Scientist: The site we want to cover is awkward. It has greasy side chains that want to be buried, but acids lie among them and around them. A binder has to cover the grease without leaving those acids unanswered. Which protein is this, and what do we start from?

Colleague: The target is acyl carrier protein from Escherichia coli, which carries growing acyl chains in fatty acid synthesis. The binder is a 68-residue minibinder that meets it through its helices 1 and 3. We change the binder only, and a design replaces the reference only if it is predicted to bind better.

Target sequence: MVNREIVMDYILSCLQDLVENGVEIKPDSDLVNDLGLESIKVMDLLMMLEYRFDISIPINILLDVKTPAQLMETLLPWLENK

Starting binder, the first reference: SEDEVEYAKEVGYKFYKSARKRAEKDPEEEEKYGPSIDEKFDDFLDEVEGSDDPEEALIDFAFDLRNP

A model of the two together, with the target as the first chain:
Amino acid sequence: MVNREIVMDYILSCLQDLVENGVEIKPDSDLVNDLGLESIKVMDLLMMLEYRFDISIPINILLDVKTPAQLMETLLPWLENK
Amino acid sequence: SEDEVEYAKEVGYKFYKSARKRAEKDPEEEEKYGPSIDEKFDDFLDEVEGSDDPEEALIDFAFDLRNP
């Protein structure tokens, strides 16, 4: 069973690979404005999550999500219905 | 840029593989939608290669795949 801690830890781990060195990554960091991610990198993050958790994420979620915490909260219903 | 185009192709391929995986689980879906998925990916590759905005090309492709 996938829980909040597992989801958050994976998101932050993926972000370590996508974000420039020296940038602090917090659950409330803005993916674009604070972390400097381009849209392509945000889309890549989505595919990493989809692969890791075997889910299909609606792309329109990207338009509404700004932080790792929001991403986790949005994904949890998809994971809990498995 | 060339680097941005190549990265967009890599991410686009991941979206393509995901759509293919879903279609291939059901032979009727594969018959009906499989060629369309391939055609859309080929069109994306052509579009992104000549694009000044590979990010937009990738976004359009991903939405087209995920909104059947």

Scientist: How firm are the answers?

Colleague: Structures and binding changes alike are computed, and no measurement has confirmed them.

Scientist: Then take Y7E/E55M/A62F/R66E. On helix 1, Y7 lies against the target's I40, K41 and D44 and H-bonds to D44. On helix 3, E55 H-bonds to S39, side chain and backbone, and covers I40; A62 sits on I59; R66 salt-bridges E50, H-bonds to the backbone of I57 and rests on I59. Does this render the binder less effective at binding the target?

Colleague: Yes, much less effective, by prediction. The model doesn't settle on a binding mode, so there are no new contacts to read. E7 would set a negative charge beside the target's D44, which may contribute, but four mutations came together and none can be singled out.

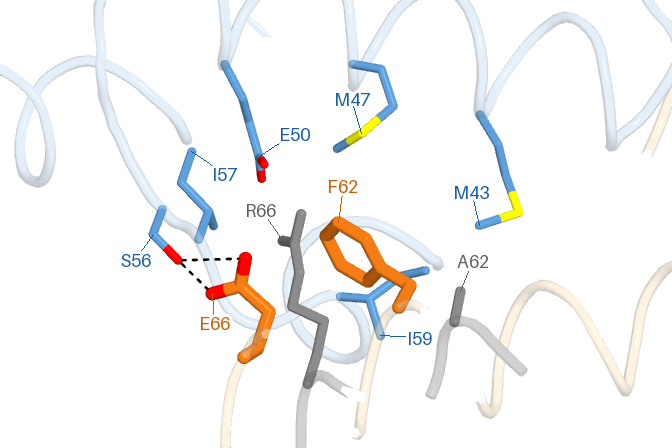
R66E and A62F in close-up, with the old side chains in gray, the new ones in orange and the target's M43, M47, E50, S56, I57 and I59 in blue. Each close-up shows one of several predicted models, with close polar atoms joined by dashes; the text follows the consensus of the predictions, so the two can differ.

Scientist: If we make A8I/V11Y/A62I, do we lose affinity? A8 only grazes the target's I40, V11 nestles against M43 and D44, and A62 sits on I59.

Colleague: Yes, predicted affinity falls a long way. Again the modelled complex is too uncertain to show contacts. All three side chains grow, so crowding is a reasonable suspicion, though not one we can pin on a single position.

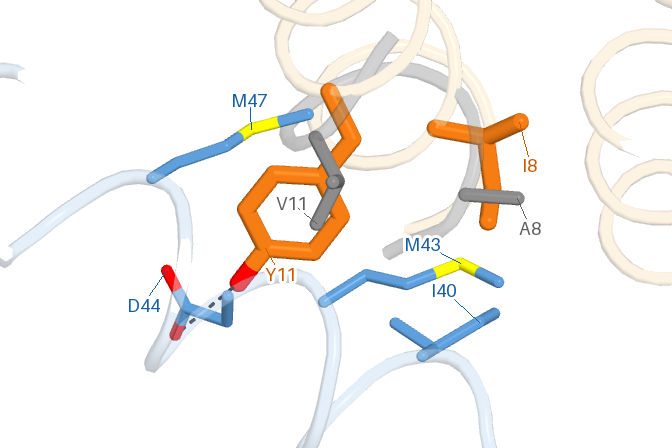
V11Y and A8I in close-up, with the target's I40, M43, D44 and M47.

Scientist: Good or bad for binding: Y7L/F15V/E55R? Y7 and E55 have the contacts I described, and F15, on helix 1, fills the space by the target's M43, M47 and I59.

Colleague: Bad, and by a large predicted margin. No reliable pose emerges. Leucine can't make tyrosine's H-bond to D44, which may be part of the cost, but the three changes aren't separated.

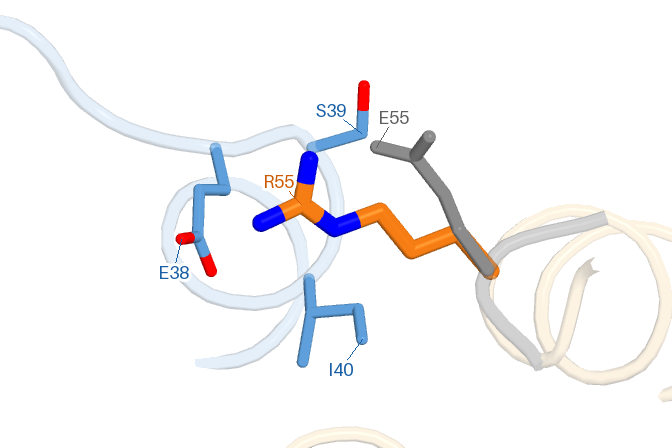
E55R laid onto the pose of the earlier design, with the target's E38, S39 and I40.

Scientist: I would be grateful to learn whether the S18N/K21R/K25R variant is expected to keep, gain or lose binding. All three sit on helix 1: S18 H-bonds to the target's E50, K21 salt-bridges D54, and K25 has no lasting contact.

Colleague: It is likely to gain binding, so it becomes the reference. In the model, N18 H-bonds to the backbone of M47. R21 keeps the salt bridge to D54, lies against D54 and Y51, and H-bonds to the backbone of E50 and Y51. R25 now salt-bridges D54 too. Arginine can form more H-bonds than lysine, which may help, but the gain belongs to the set. It comes even though E55 lets go of I40 and of the S39 backbone.

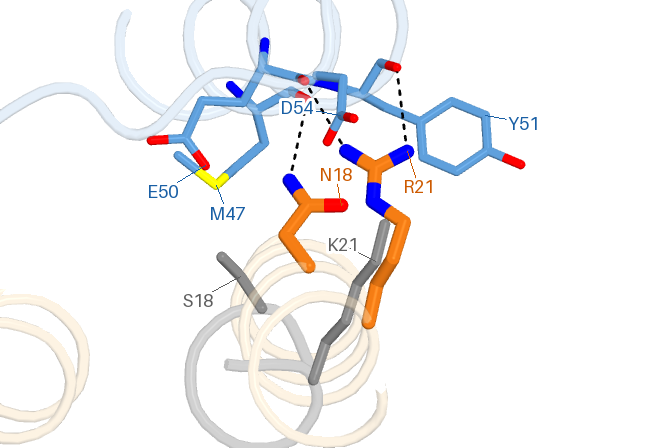
K21R and S18N in close-up, with the target's M47, E50, Y51 and D54.

Scientist: Does K17R/N18H/R21A/R66Y render the binder less effective? K17 lies along the target's Y51, N18 and R21 make the contacts you just listed, and R66 holds E50 and the I57 backbone.

Colleague: Yes, far less effective in the predictions, with no dependable pose. R21A removes a positive charge that faced D54, a plausible loss, but it is one change among four.

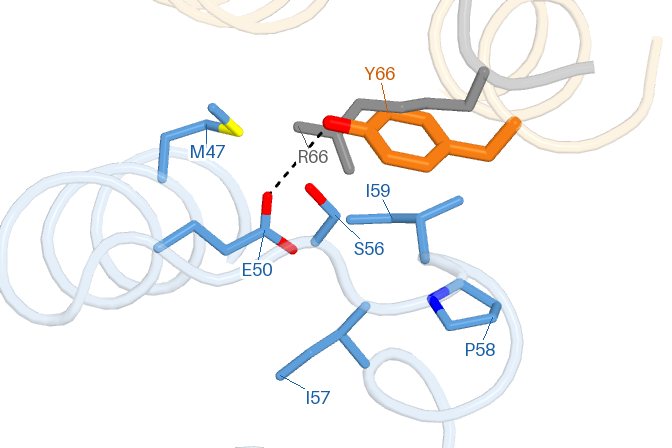
R66Y in close-up, with the target's M47, E50, S56, I57, P58 and I59.

Scientist: If we make Y7L/R22W/R25Y, do we lose affinity? Y7 is as before, R22 salt-bridges the target's E50 and rests on S56, and R25 salt-bridges D54.

Colleague: Yes, the computed affinity falls sharply. This time the contacts are visible. L7 still covers I40 and K41 but loses D44, W22 lies on I55 and S56, and Y25 holds nothing steadily. Two positive charges are gone from an acidic stretch, which probably hurts, though the share of each mutation is unknown.

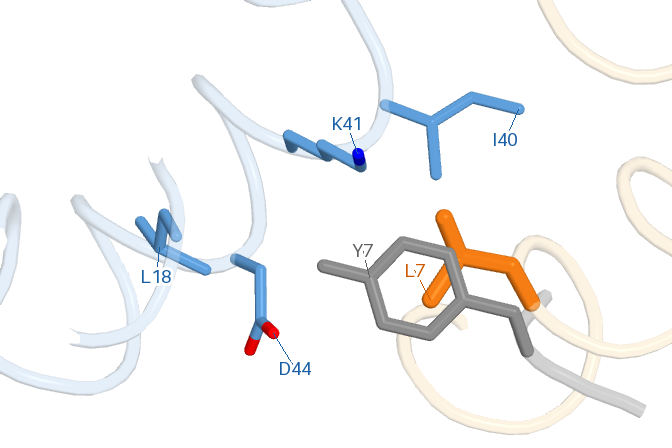
Y7L in close-up, with the target's L18, I40, K41 and D44.

Scientist: Good or bad for binding: L58G/A62Q/R66W? On helix 3, L58 covers the target's I40 and M43, A62 now only brushes M43, and R66 still holds E50 and the I57 backbone.

Colleague: Bad, again by a wide predicted margin, and without a trustworthy pose. Glycine has no side chain to cover I40 and M43, which may matter, but the set doesn't isolate it.

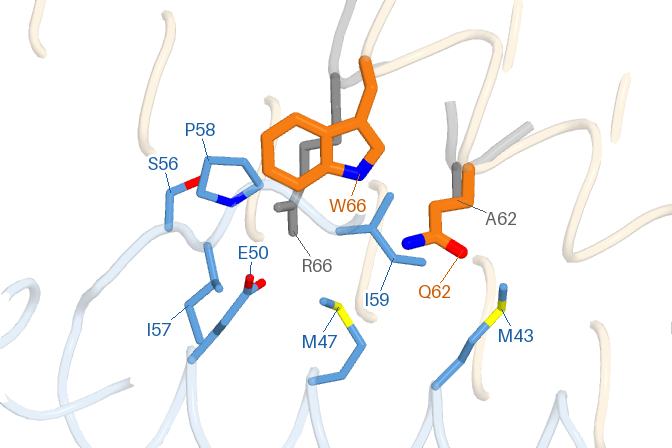
R66W and A62Q in close-up, with the target's M43, M47, E50, S56, I57, P58 and I59.

Scientist: Let's isolate position 7. Is Y7Q alone expected to keep, gain or lose binding? The tyrosine touches I40, K41 and D44, with the H-bond to D44.

Colleague: It is likely to lose binding, plainly though not drastically. Q7 keeps only I40; the contacts with K41 and D44 disappear. Glutamine is polar but has no aromatic ring to spread over the surface, a likely reason. Here the loss does belong to position 7.

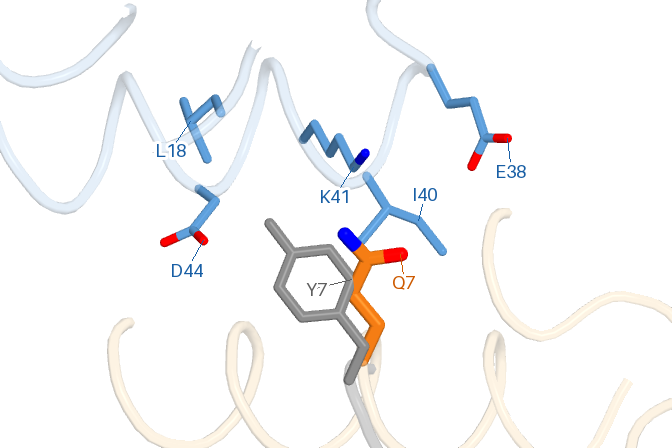
Y7Q in close-up, with the target's L18, E38, I40, K41 and D44.

Scientist: Does K17L render the binder less effective? K17's one contact is with the target's Y51.

Colleague: No; it is predicted to be about equally effective, so the reference stays. L17 makes no steady contact, while R22 picks up an H-bond to S56. The lysine's contact with Y51 seems to be worth little.

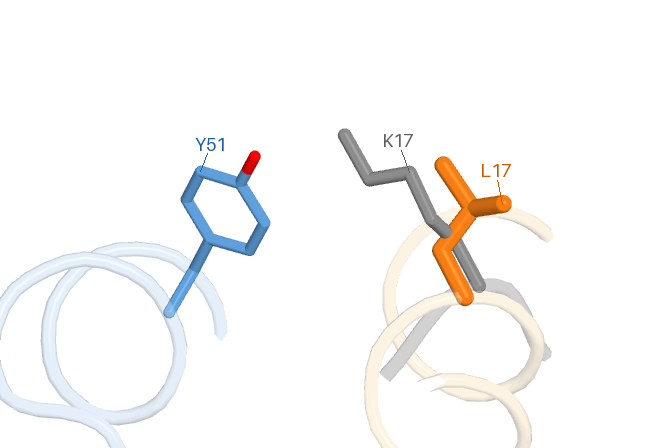
K17L in close-up, with the target's Y51.

Scientist: If we make L58W, do we lose affinity? The leucine covers the target's I40 and M43.

Colleague: Yes, the predicted loss is large, even though W58 touches more: I40, M43, M47 and I59. The contact list alone doesn't explain that. Tryptophan's bulk may disturb its neighbours, since V11 and the binder's own I59 both come away from the target's M43.

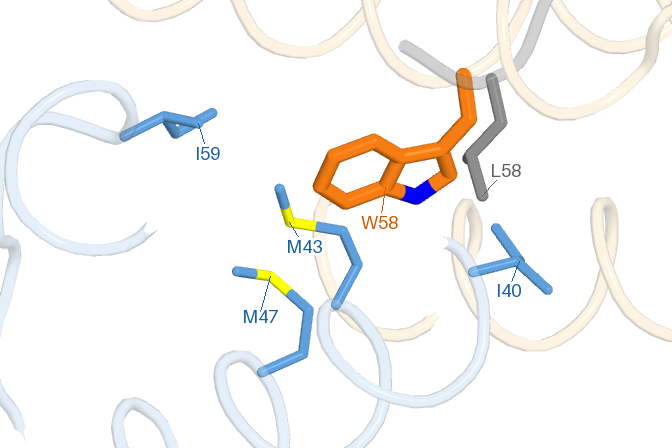
L58W in close-up, with the target's I40, M43, M47 and I59.

Scientist: Good or bad for binding: R66E on its own? It gives up a salt bridge to the target's E50 and an H-bond to the I57 backbone.

Colleague: Good, by prediction, and it becomes the reference. E66 rests on P58 and I59 and H-bonds to the backbone of I59. Those contacts may repay the lost salt bridge, but they don't fully explain a gain; charge alone would suggest the opposite. It also warns against blaming this mutation for the failure of the first set.

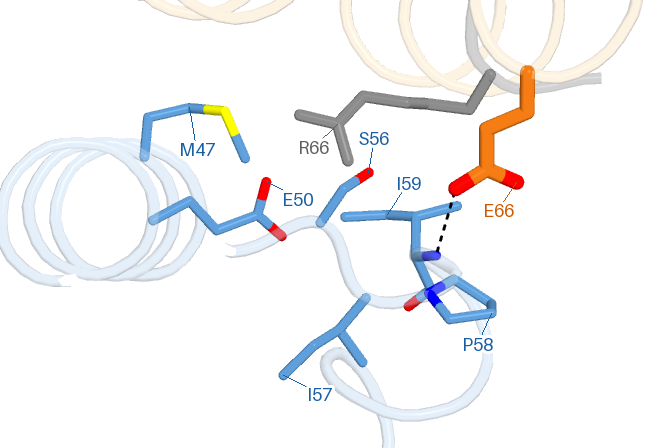
R66E in close-up, with the target's M47, E50, S56, I57, P58 and I59.

Scientist: Is N18S expected to keep, gain or lose binding? N18 H-bonds to the M47 backbone and now also lies against the target's Y51.

Colleague: It is likely to lose binding, by a plain margin. S18 H-bonds to E50 instead, and R21 loses its H-bonds to the backbone of E50 and Y51. Serine is shorter, so it probably can't reach what asparagine reaches.

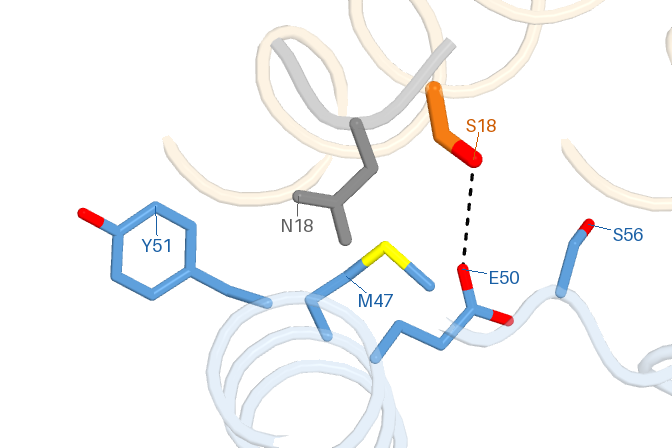
N18S in close-up, with the target's M47, E50, Y51 and S56.

Scientist: Does R22K/F63Y/E66D render the binder less effective? R22 rests on the target's S56, F63 covers I59 and N60, and E66 is as you described.

Colleague: No; about equally effective in the predictions, and the reference stays. K22 keeps S56, Y63 adds L63, and D66 keeps the H-bond to the I59 backbone but loses P58 and the packing on I59. Charge is preserved throughout, which may be why the set is tolerated, though small effects could be cancelling.

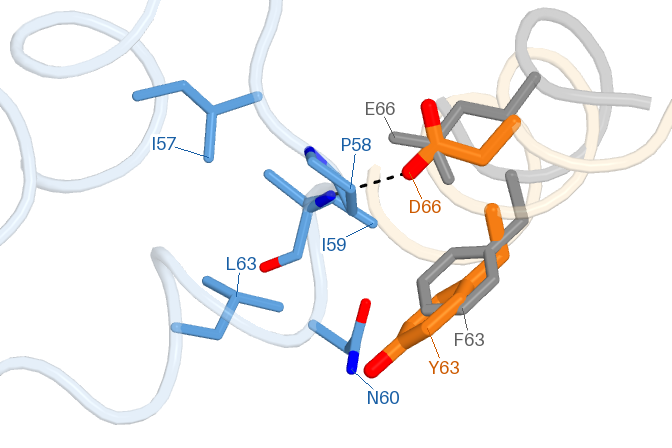
F63Y and E66D in close-up, with the target's I57, P58, I59, N60 and L63.

Scientist: If we make Y7F/N18K/R21Q/R22K, do we lose affinity? These replace the D44 H-bond, the M47 backbone H-bond, the D54 salt bridge and the S56 contact.

Colleague: Yes, predicted affinity drops heavily, and the pose is unreliable. F7 keeps the ring but lacks the hydroxyl, so it can't H-bond to D44. That may contribute, but the four aren't separated.

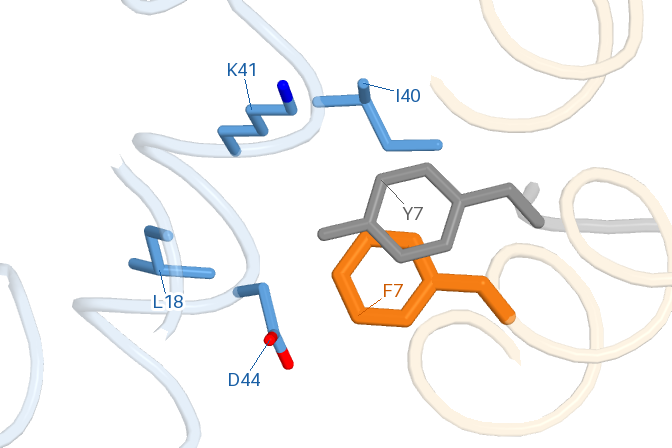
Y7F in close-up, with the target's L18, I40, K41 and D44.

Scientist: Good or bad for binding: K14R/R21K/R25K/F63L? K14, on helix 1, salt-bridges the target's D44 and lies on M47; R21 and R25 hold D54; F63 covers I59 and N60.

Colleague: Bad, by a plain predicted margin. R14 keeps its contacts and adds M48. K21 and K25 keep their salt bridges to D54, but K21 loses the E50 backbone, and L63 loses N60. Positive charge is intact, so charge alone probably isn't enough, whichever mutation costs most.

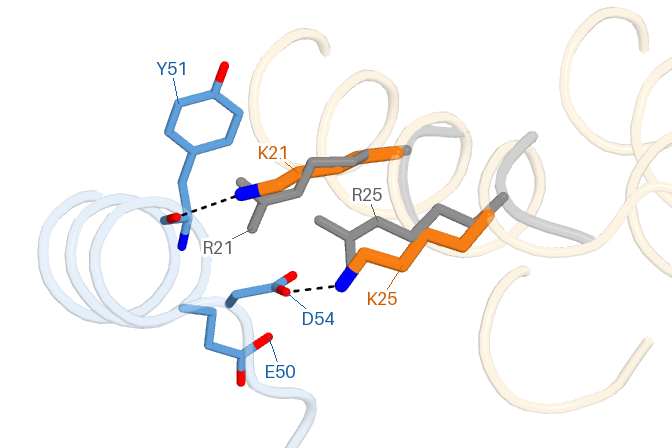
R21K and R25K in close-up, with the target's E50, Y51 and D54.

Scientist: And R21Q alone: keep, gain or lose? R21 has the D54 salt bridge and the backbone H-bonds to E50 and Y51.

Colleague: It is likely to lose binding, plainly. Q21 holds nothing steadily, and N18 loses both M47 and Y51. Glutamine is uncharged and can't salt-bridge D54, the likeliest reason.

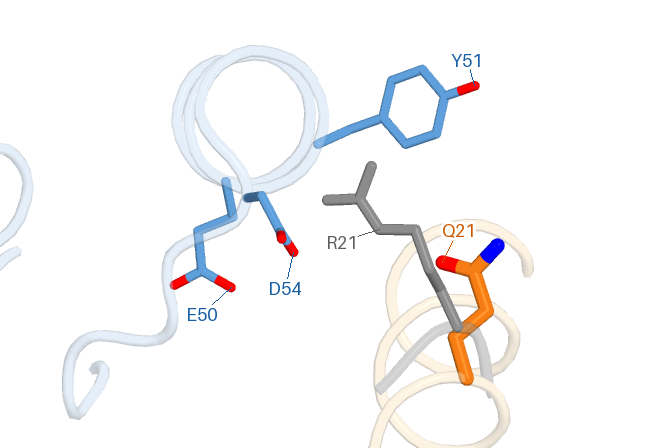
R21Q in close-up, with the target's E50, Y51 and D54.

Scientist: Does E2R/E4F/A8V/S36K render the binder less effective? E2 and E4 on helix 1 and S36 on helix 2 have no lasting contact, and A8 just grazes the target's I40.

Colleague: No, more effective, by prediction, so it becomes the reference. The direct contacts hardly change: F4 and V8 graze I40, and V11 now reaches it too. Fewer acids and more bases on the binder may suit an acidic target, but no single mutation earns the credit.

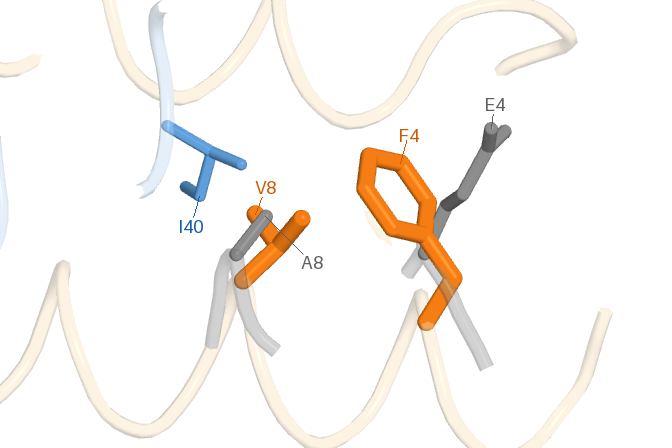
A8V and E4F in close-up, with the target's I40.

Scientist: If we make F15M/K17H/R25M/E66Q, do we lose affinity? F15 covers the target's M43, M47 and I59, K17 touches Y51, R25 salt-bridges D54, and E66 holds P58 and I59.

Colleague: Yes, with a large predicted fall. M15 keeps only M47, H17 keeps Y51, M25 loses D54, and Q66 keeps I59 but not its backbone H-bond. Losing the charge opposite D54 is one plausible cause among several.

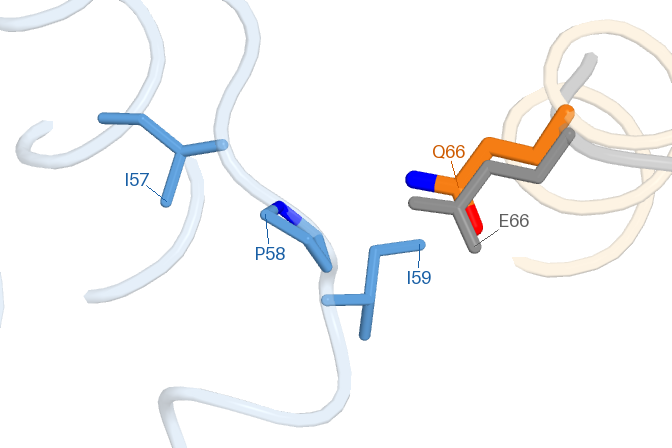
E66Q in close-up, with the target's I57, P58 and I59.

Scientist: So where does that leave us?

Colleague: The best design carries S18N/K21R/K25R, R66E and E2R/E4F/A8V/S36K, and is predicted to bind far better than the start.

Final binder sequence: SRDFVEYVKEVGYKFYKNARRRAERDPEEEEKYGPKIDEKFDDFLDEVEGSDDPEEALIDFAFDLENP

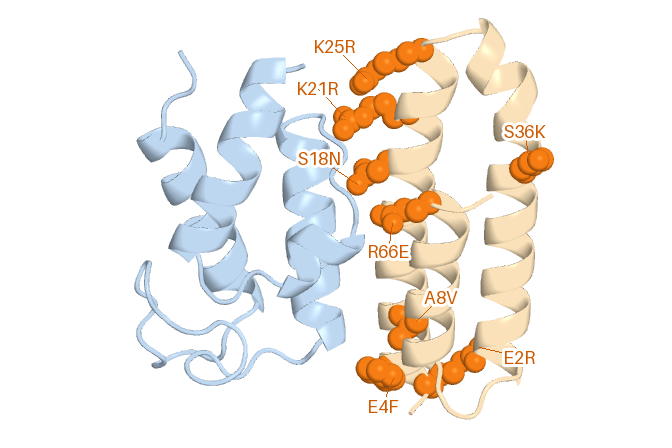
The whole final complex, with the target in pale blue, the binder in pale orange and the side chains that differ from the start as orange spheres.

Scientist: What does this target want from a binder?

Colleague: The predictions favor a greasy core with charge around it. Keep tyrosine at 7, by I40 and D44: Q alone loses, and E, L and F appear only in losing sets. Keep leucine at 58, since tryptophan alone costs a lot. V11, F15 and F63 cover the rest of the grease; at 63 tyrosine is tolerated within a set. A62 is best left small, though its larger replacements were never tested alone.

Scientist: And the polar positions?

Colleague: Position 21 wants arginine, for D54 and the nearby backbone; glutamine alone loses. Arginine at 25 and lysine at 14 answer D54 and D44, with less certainty, because they changed only in sets. Asparagine beats serine at 18. Glutamate beats arginine at 66, where the I59 backbone is within reach. Position 17 is forgiving, as leucine shows. Avoid stripping positive charge from around D54, putting an acid next to D44, or adding bulk at 58 just to gain contacts. The acid at 7 was tested only in company, so hold that one more loosely.